User: The target is a DUF2624 domain-containing protein from Bacillaceae, possibly just one domain of it: MNPIVRQMVNQKIRNLTVKELIKLGRENNISLTVKQATAVLNILQDQPFDIGNKNIVLNVNNQLKQLDPALYKKARQLLKPYESYLDYSLD

The starting antibody Fv is: VH: QVQLVQSGAEVKKPGASVKVSCKASGYTSGLQLINWMRQAPGQGLEWMGWILLDDGMTKYADKFQGRVTFTLDTSISTAYMELSRLRSDDTAVYYCARSNIFDMYLEYWGQGTLVTVSS VL: DVVMTQSPLSLPVTLGQPASISCRSSQSVDDSKDNKYLHWYLQKPGQSPQLLIYKASNRASGVPDRFSGSGSGTDFTLKISRVEAEDVGVYYCMQTLQGTGTFGQGTKLEIK

The two are predicted to dock like this:
């Protein structure tokens, strides 16, 4: 993954708000309550997120899977076209 | 269809600045860049940097850091390149070109803008 | 800093003959997923550059199949199976691995 995309993704995740996450979900046909969006952000932002660190991303994925498996499945499908740019496999 | 239309040729004196515009028409979604290149007469292509159309984040080639500034006017879909403290060896054709942020291959190119720096 | 080196810099060719242009980088331009961040452009006389090949081997829209690209790591090749008069111009390779760009010096193709 090019270092600039890595930094951009990390910064956007670290600065994401509940309002922005709900809006992003709506744009992608995912309805989130304030409670759900808060829980998702707590998982994403509890540690310094780094899209280039396999272990951090796998840990986040496992927590999201436990929180809401259907949401996790939808998020994975939205990210599928971009997975070839990761330096690792998520499966 | 995607087109990039640049502003017209300019003649400048050493020490001045120049601002070249690049108007993008036709839309593609996603994270898109306007890249800037230059080509001195009889010379090869030189990459100067890019601006992200999403939010105006910039990257400058080290050679131009401190002399070049990229900006956007999203209301008219136009990117700008400003080069300051011009010297005679800044005489070149300046190109804009569009790419995505992931691969940065330059799919659509502007027609070029000749900037001549002479006393 | 990545240095891109093309050879030859001047390529006179007989019409209908094959042509081959080499591009070498000072560092690998592949990532760990085998994405190859090496692209080829043609600048015809008096024109803006145009994309020929992206990501080492993919032809851009409208590019004839006589153009092909290959290579990995630090060594890349552009081939023209049968040169036509419209192929005259300067060919550039470009690497983009780290979100910045570097062009090769260019290869001027001429009909002799």
């Amino acid at each position: 993954m090019n270092p600039i995309v890595r930094q951009m993704v990390n910064q956007k995740i670290r600065n994401l708000t509940v309002k922005e996450l709900i809006k992003l979900g709506r744009e992608n046909n995912i309805s989130l309550t304030v409670k759900q969006a808060t829980a998702v952000l707590n998982i994403l932002q509890d540690q310094p997120f780094d899209i280039g660190n396999k272990n951090i991303v796998l840990n986040v994925n496992n927590q999201l899977k436990q929180l809401d498996p259907a949401l996790y499945k939808k998020a994975r499908q939205l990210l599928k076209p971009y997975e070839s740019y990761l330096d690792y496999s998520l499966d | 269809q995607v087109q990039l239309v640049q502003s017209g040729a300019e003649v400048k004196k050493p020490g001045a600045s120049v601002k070249v515009s690049c108007k993008a028409s036709g839309y593609t979604s996603g994270l898109q860049l306007i890249n800037w290149m230059r080509q001195a007469p009889g010379q090869g292509l030189e990459w100067m940097g890019w601006i992200l159309l999403d939010d105006g984040m910039t990257k400058y080639a080290d050679k131009f850091q401190g002399r070049v500034t990229f900006t956007l006017d999203t209301s008219i879909s136009t990117a700008y390149m400003e080069l300051s403290r011009l010297r005679s060896d800044d005489t070149a054709v300046y190109y804009c070109a569009r790419s995505n942020i992931f691969d940065m291959y330059l799919e659509y190119w502007g027609q070029g803008t000749l900037v001549t720096v002479s006393s | 800093d990545v240095v891109m080196t093309q050879s030859p810099l001047s390529l006179p060719v007989t019409l209908g003959q094959p042509a081959s242009i080499s591009c070498r980088s000072s560092q690998s331009v592949d990532d760990s997923k085998d994405n190859k961040y090496l692209h080829w452009y043609l600048q015809k006389p008096g024109q803006s550059p145009q994309l020929l090949i992206y990501k080492a081997s993919n032809r851009a829209s409208g590019v004839p199949d006589r153009f092909s690209g290959s290579g990995s790591g630090t060594d890349f090749t552009l081939k023209i199976s049968r040169v036509e008069a419209e192929d005259v111009g300067v060919y550039y390779c470009m690497q983009t691995l780290q979100g910045t760009g570097t062009f090769g010096q260019g290869t001027k193709l001429e009909i002799k």

Where do they meet?

Advisor: Every structure and outcome here is computed, and none is measured. Numbering is sequential along each chain, and residues not marked VH or VL are the target's.

The heavy chain covers a helical, hydrophobic patch at I4, V5 and M8, reaches Y82 and Y85, and forms a salt bridge with K12. CDR-L1 lies along E83 to D87.

User: What does VH I101Y with VL K33L/Y37D/Q98T do?

Advisor: VH I101 rests against V5 and M8, while VL K33 hydrogen-bonds to the E83 backbone and touches S84 and L86. VL Y37 grazes Y85, and VL Q98 skims N2 to I4. Predicted binding is greatly reduced. The candidate has no reliable pose, and no single mutation can be blamed.

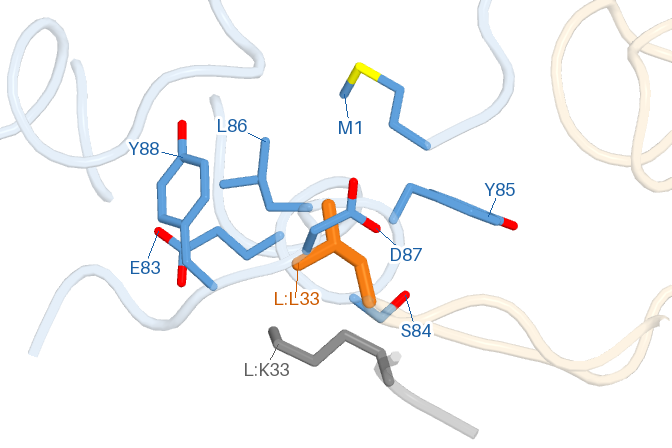
VL K33L is overlaid on the earlier pose near E83, S84 and L86, with the old side chain gray, the new one orange and target residues blue. Dashes in these pictures mark polar contacts in a single prediction; the description keeps to bonds found in a majority of the models.

User: And VH F102Y with VL N35D/L97F/G99T?

Advisor: VH F102 sits among V5, Y82 and Y85, and VL N35 hydrogen-bonds to the S84 backbone. VL G99 brushes N2 and I4, while VL L97 has no consistent partner. The calculation disfavors this candidate. Its placement is uncertain, leaving the cause open.

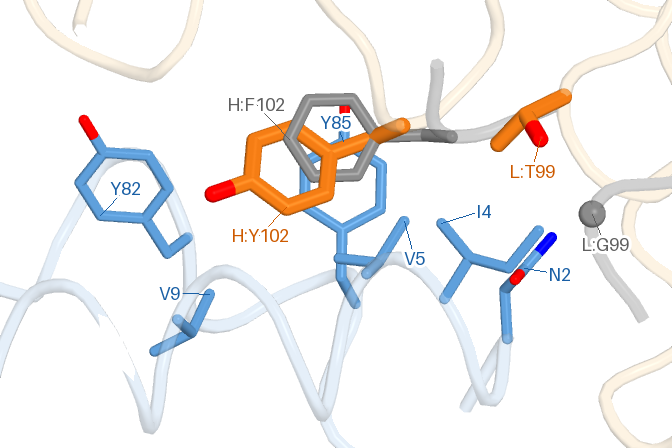
VH F102Y and VL G99T appear with I4, V5, Y82 and Y85.

User: What about VH D103I?

Advisor: The aspartate lies against Y85 and hydrogen-bonds to it. The modelled interface deteriorates. No dependable pose emerges, but isoleucine's side chain cannot make that bond, which is a plausible cause.

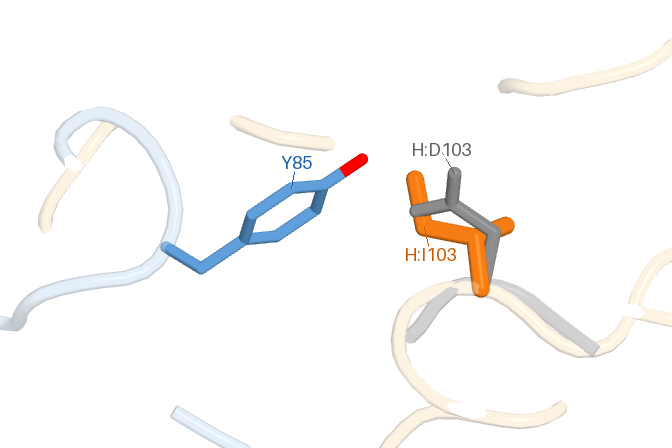
VH D103I is overlaid on the earlier pose beside Y85.

User: How does VH F102D fare?

Advisor: This replaces the ring among V5, Y82 and Y85. By the model, the candidate is less likely to bind. Its contacts are unresolved, though a short, charged side chain probably suits that hydrophobic cluster poorly.

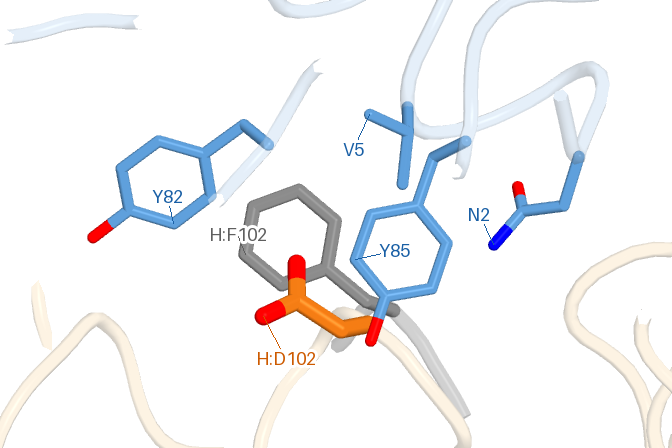
VH F102D is overlaid on the earlier pose with V5, Y82 and Y85.

User: What of VH D103A with VL S32N/K33N/N35S?

Advisor: All the original residues make hydrogen bonds: VH D103 to Y85, VL S32 to D87, and VL K33 and VL N35 to the backbones of E83 and S84. Predicted binding is reduced, so the start remains the incumbent. The model cannot place this candidate reliably, perhaps because that polar network is disturbed.

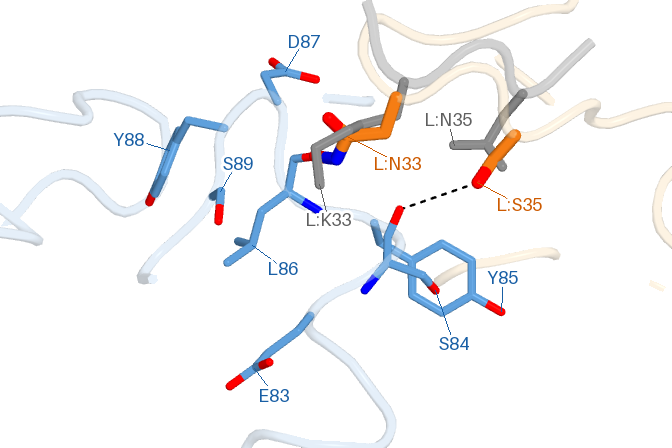
VL K33N/N35S appears with the target stretch from E83 to S89.

User: And VH D55S with VL D31I/K33Y/G99L?

Advisor: VH D55 and VL D31 lack lasting contacts, VL K33 engages E83, S84 and L86, and VL G99 only just reaches N2 and I4. The modelled interface improves, making this the incumbent.

The pose shifts, and VL L99 now lies against I4 and V5, while the other new residues have no regular partners. VH S29 gains L24 and a backbone hydrogen bond to E27, and VH L31 reaches V9. VH W50 leaves I4, and VL S32 loses its bond to D87. Leucine covering hydrophobic surface could explain the gain, but it is not tested alone.

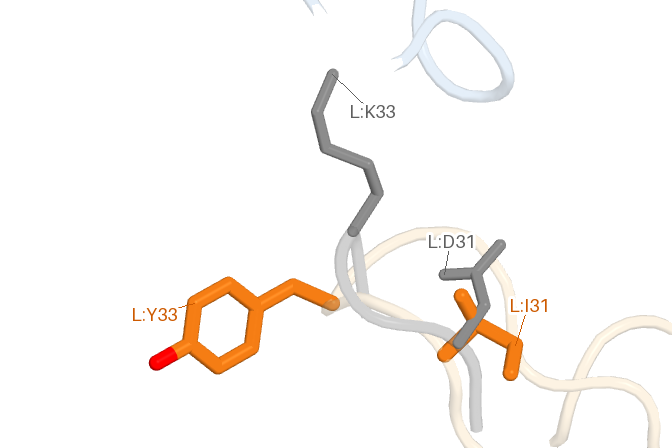
VL D31I/K33Y is shown with the old binder laid onto the new pose.

User: From there, what does VL Y33K do?

Advisor: The tyrosine has no persistent target contact. The calculation favors restoring lysine, and the mutation is carried forward. The lysine finds no stable partner either, so the contacts do not explain this result.

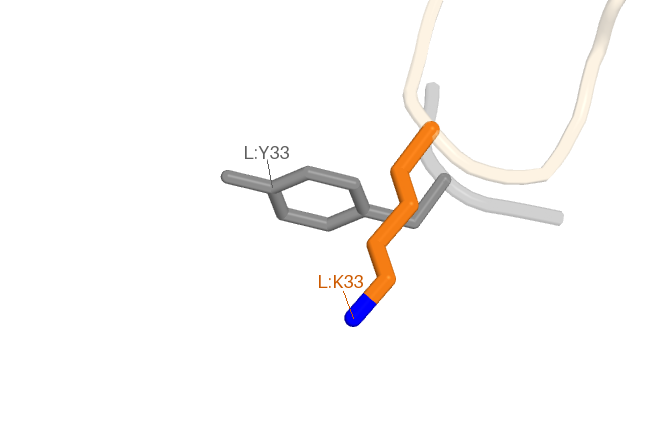
VL Y33K is shown with no target residue close enough to draw.

User: What about VH F102Y alone?

Advisor: In the incumbent, the phenylalanine nestles among V5, V9, Y82 and Y85. Predicted binding falls sharply, and no trustworthy pose remains. Tyrosine adds only a hydroxyl, which suggests this cluster lacks either room or a partner for a polar tip.

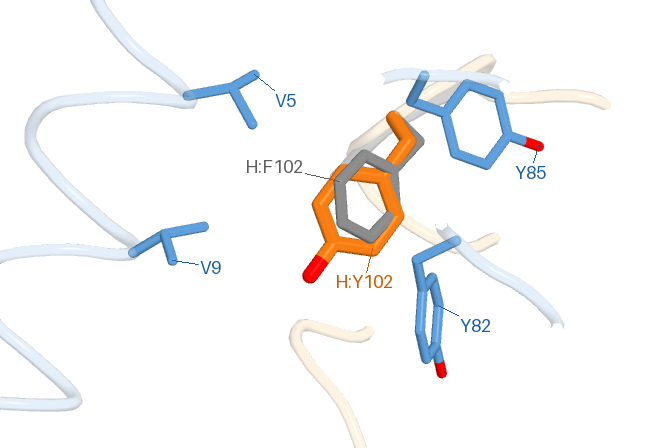
VH F102Y appears among V5, V9, Y82 and Y85.

User: And VH T28I/L31N/F102Y with VL D34G?

Advisor: VH T28 touches E27, VH L31 meets M8, V9 and K12, VH F102 occupies its cluster, and VL D34 grazes S84. This candidate is strongly disfavored by the calculation and has no clear placement. VH F102Y could suffice, given its effect alone, though the others may contribute.

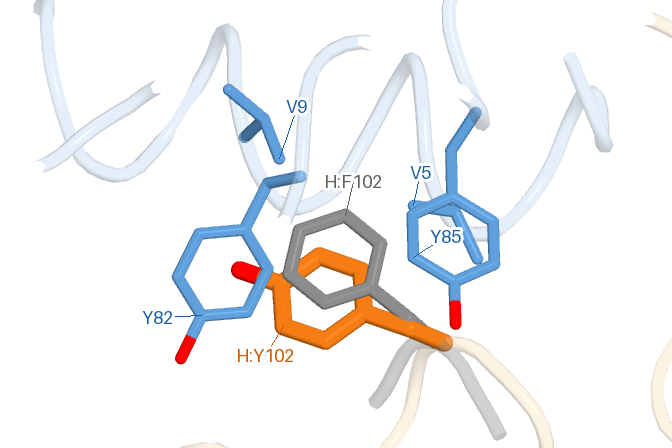
This candidate's VH F102Y is shown with V5, V9, Y82 and Y85.

User: What happens with VH L52Y?

Advisor: This CDR-H2 leucine leans on M8. Predicted binding is improved, and the candidate becomes the incumbent. Tyrosine keeps that contact and adds a hydrogen bond to the M8 backbone, although VH D54 loses some packing against K12. Combining a broad ring with a polar anchor probably helps here.

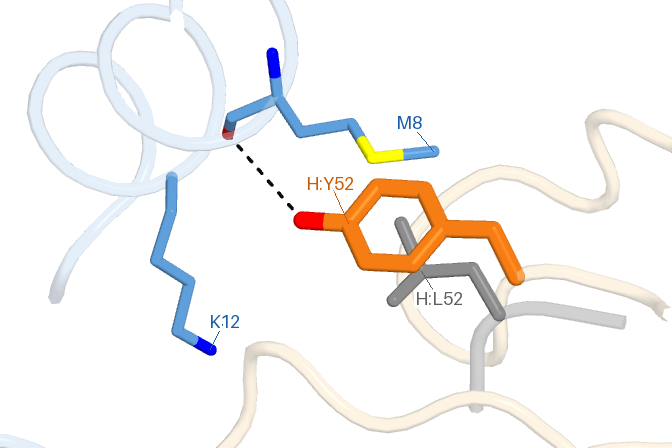
VH L52Y appears beside M8 and K12.

User: How about VH L31I?

Advisor: This CDR-H1 leucine now contacts V9 and K12. The model rates the candidate less likely to bind. Isoleucine keeps K12 but loses V9, while VL L99 picks up M8. Branching nearer the backbone may keep the side chain from reaching V9.

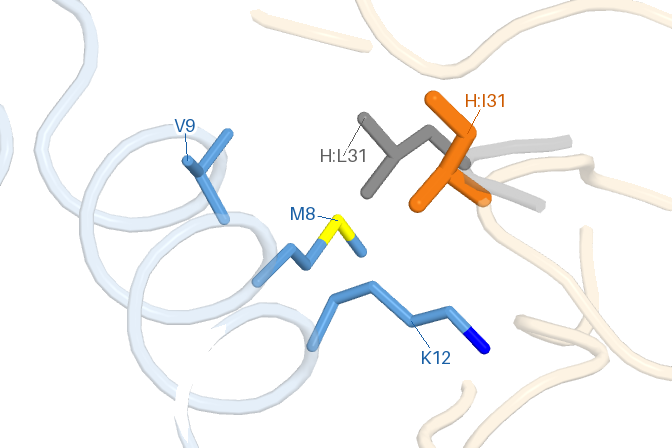
VH L31I is shown with M8, V9 and K12.

User: And VH G30E?

Advisor: The glycine makes only glancing contact with K12. Predicted binding is essentially unchanged, and the incumbent stays. Glutamate lies against K12 and forms a salt bridge, and VH Y27 gains a hydrogen bond to E27. However, the bonds from VH S29 to E27 and VH Y52 to M8 disappear, so gains and losses may cancel.

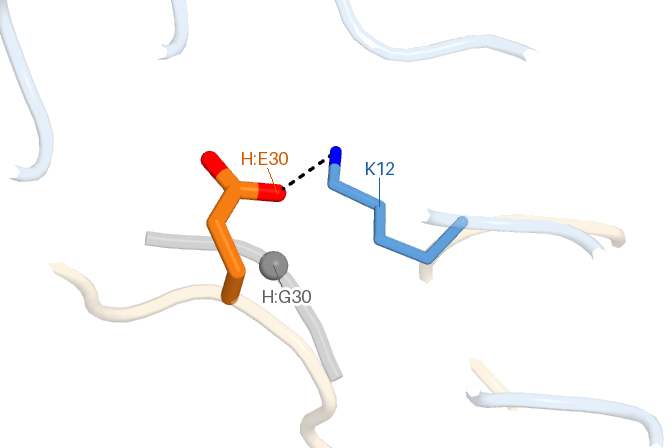
VH G30E appears beside K12.

User: What does VL D34H do?

Advisor: The aspartate rests on S84. The calculation shows no real preference, so the mutation is not kept. Histidine holds no regular contact, suggesting that this touch on S84 contributes little.

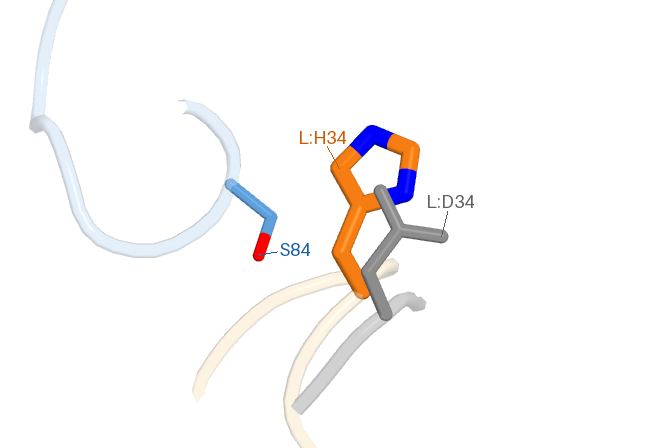
VL D34H is shown with S84.

User: What about VH D54N?

Advisor: The aspartate forms a salt bridge with K12. With asparagine, the modelled interface deteriorates. The new side chain still touches K12, but the charge pair is gone, as is the bond from VH S29 to E27. VH M57 and VL L99 gain contact with M8, apparently too little to compensate. Since the two side chains are similar in size, charge is the likely difference.

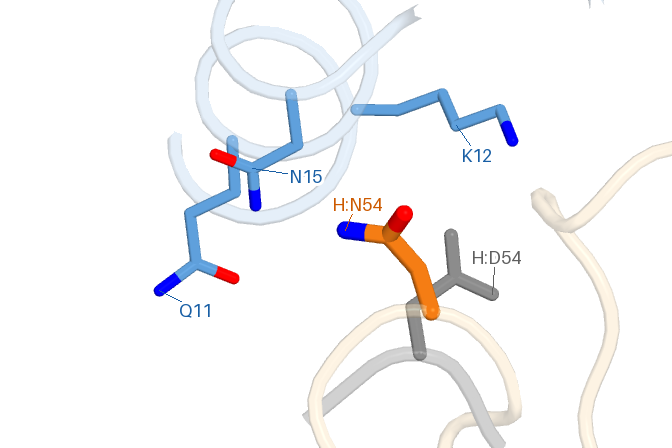
VH D54N appears with Q11, K12 and N15.

User: And VH L31N?

Advisor: This again replaces the leucine against V9 and K12. Predicted binding is greatly reduced. Asparagine loses V9 and scarcely reaches K12, and VH Y52 loses its bond to M8. Together with isoleucine's milder loss, this suggests that both hydrophobicity and shape matter.

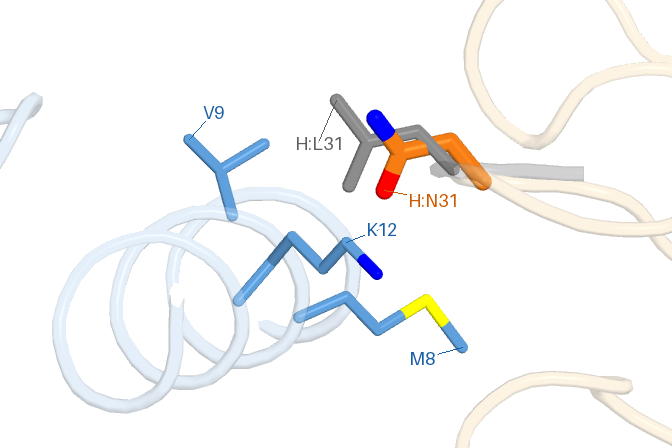
VH L31N is shown with M8, V9 and K12.

User: Which candidate ranks highest overall?

Advisor: The one carrying VH L52Y/D55S and VL D31I/G99L: VH: QVQLVQSGAEVKKPGASVKVSCKASGYTSGLQLINWMRQAPGQGLEWMGWIYLDSGMTKYADKFQGRVTFTLDTSISTAYMELSRLRSDDTAVYYCARSNIFDMYLEYWGQGTLVTVSS VL: DVVMTQSPLSLPVTLGQPASISCRSSQSVDISKDNKYLHWYLQKPGQSPQLLIYKASNRASGVPDRFSGSGSGTDFTLKISRVEAEDVGVYYCMQTLQLTGTFGQGTKLEIK

The calculation strongly favors it over the start, with moderate confidence in its predicted interface.

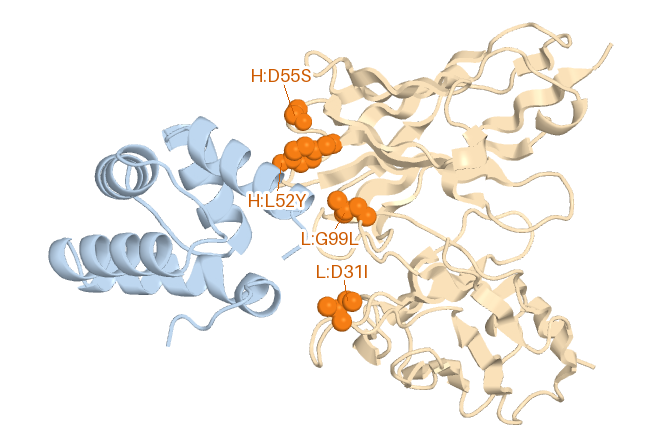
The final complex shows the target in pale blue, the binder in pale orange and the side chains that differ from the start as orange spheres.

User: So what does this target want from a binder?

Advisor: The predictions favor hydrophobic cover over I4, V5, M8 and V9, extending to Y82 and Y85. The clearest preferences are phenylalanine at VH 102 and leucine at VH 31. VH I101 and VL L99 share that surface, though neither is tested alone.

Around this core they favor specific polar partners: tyrosine at VH 52 for the M8 backbone, aspartate at VH 54 for K12, and aspartate at VH 103 for Y85. VH 30 and VL 34 each tolerate the one replacement tried.

They argue against a hydroxyl or negative charge at VH 102, a beta-branched or small polar residue at VH 31, neutralizing VH 54, and swapping the hydrogen-bonding side chain at VH 103 for a hydrophobic one.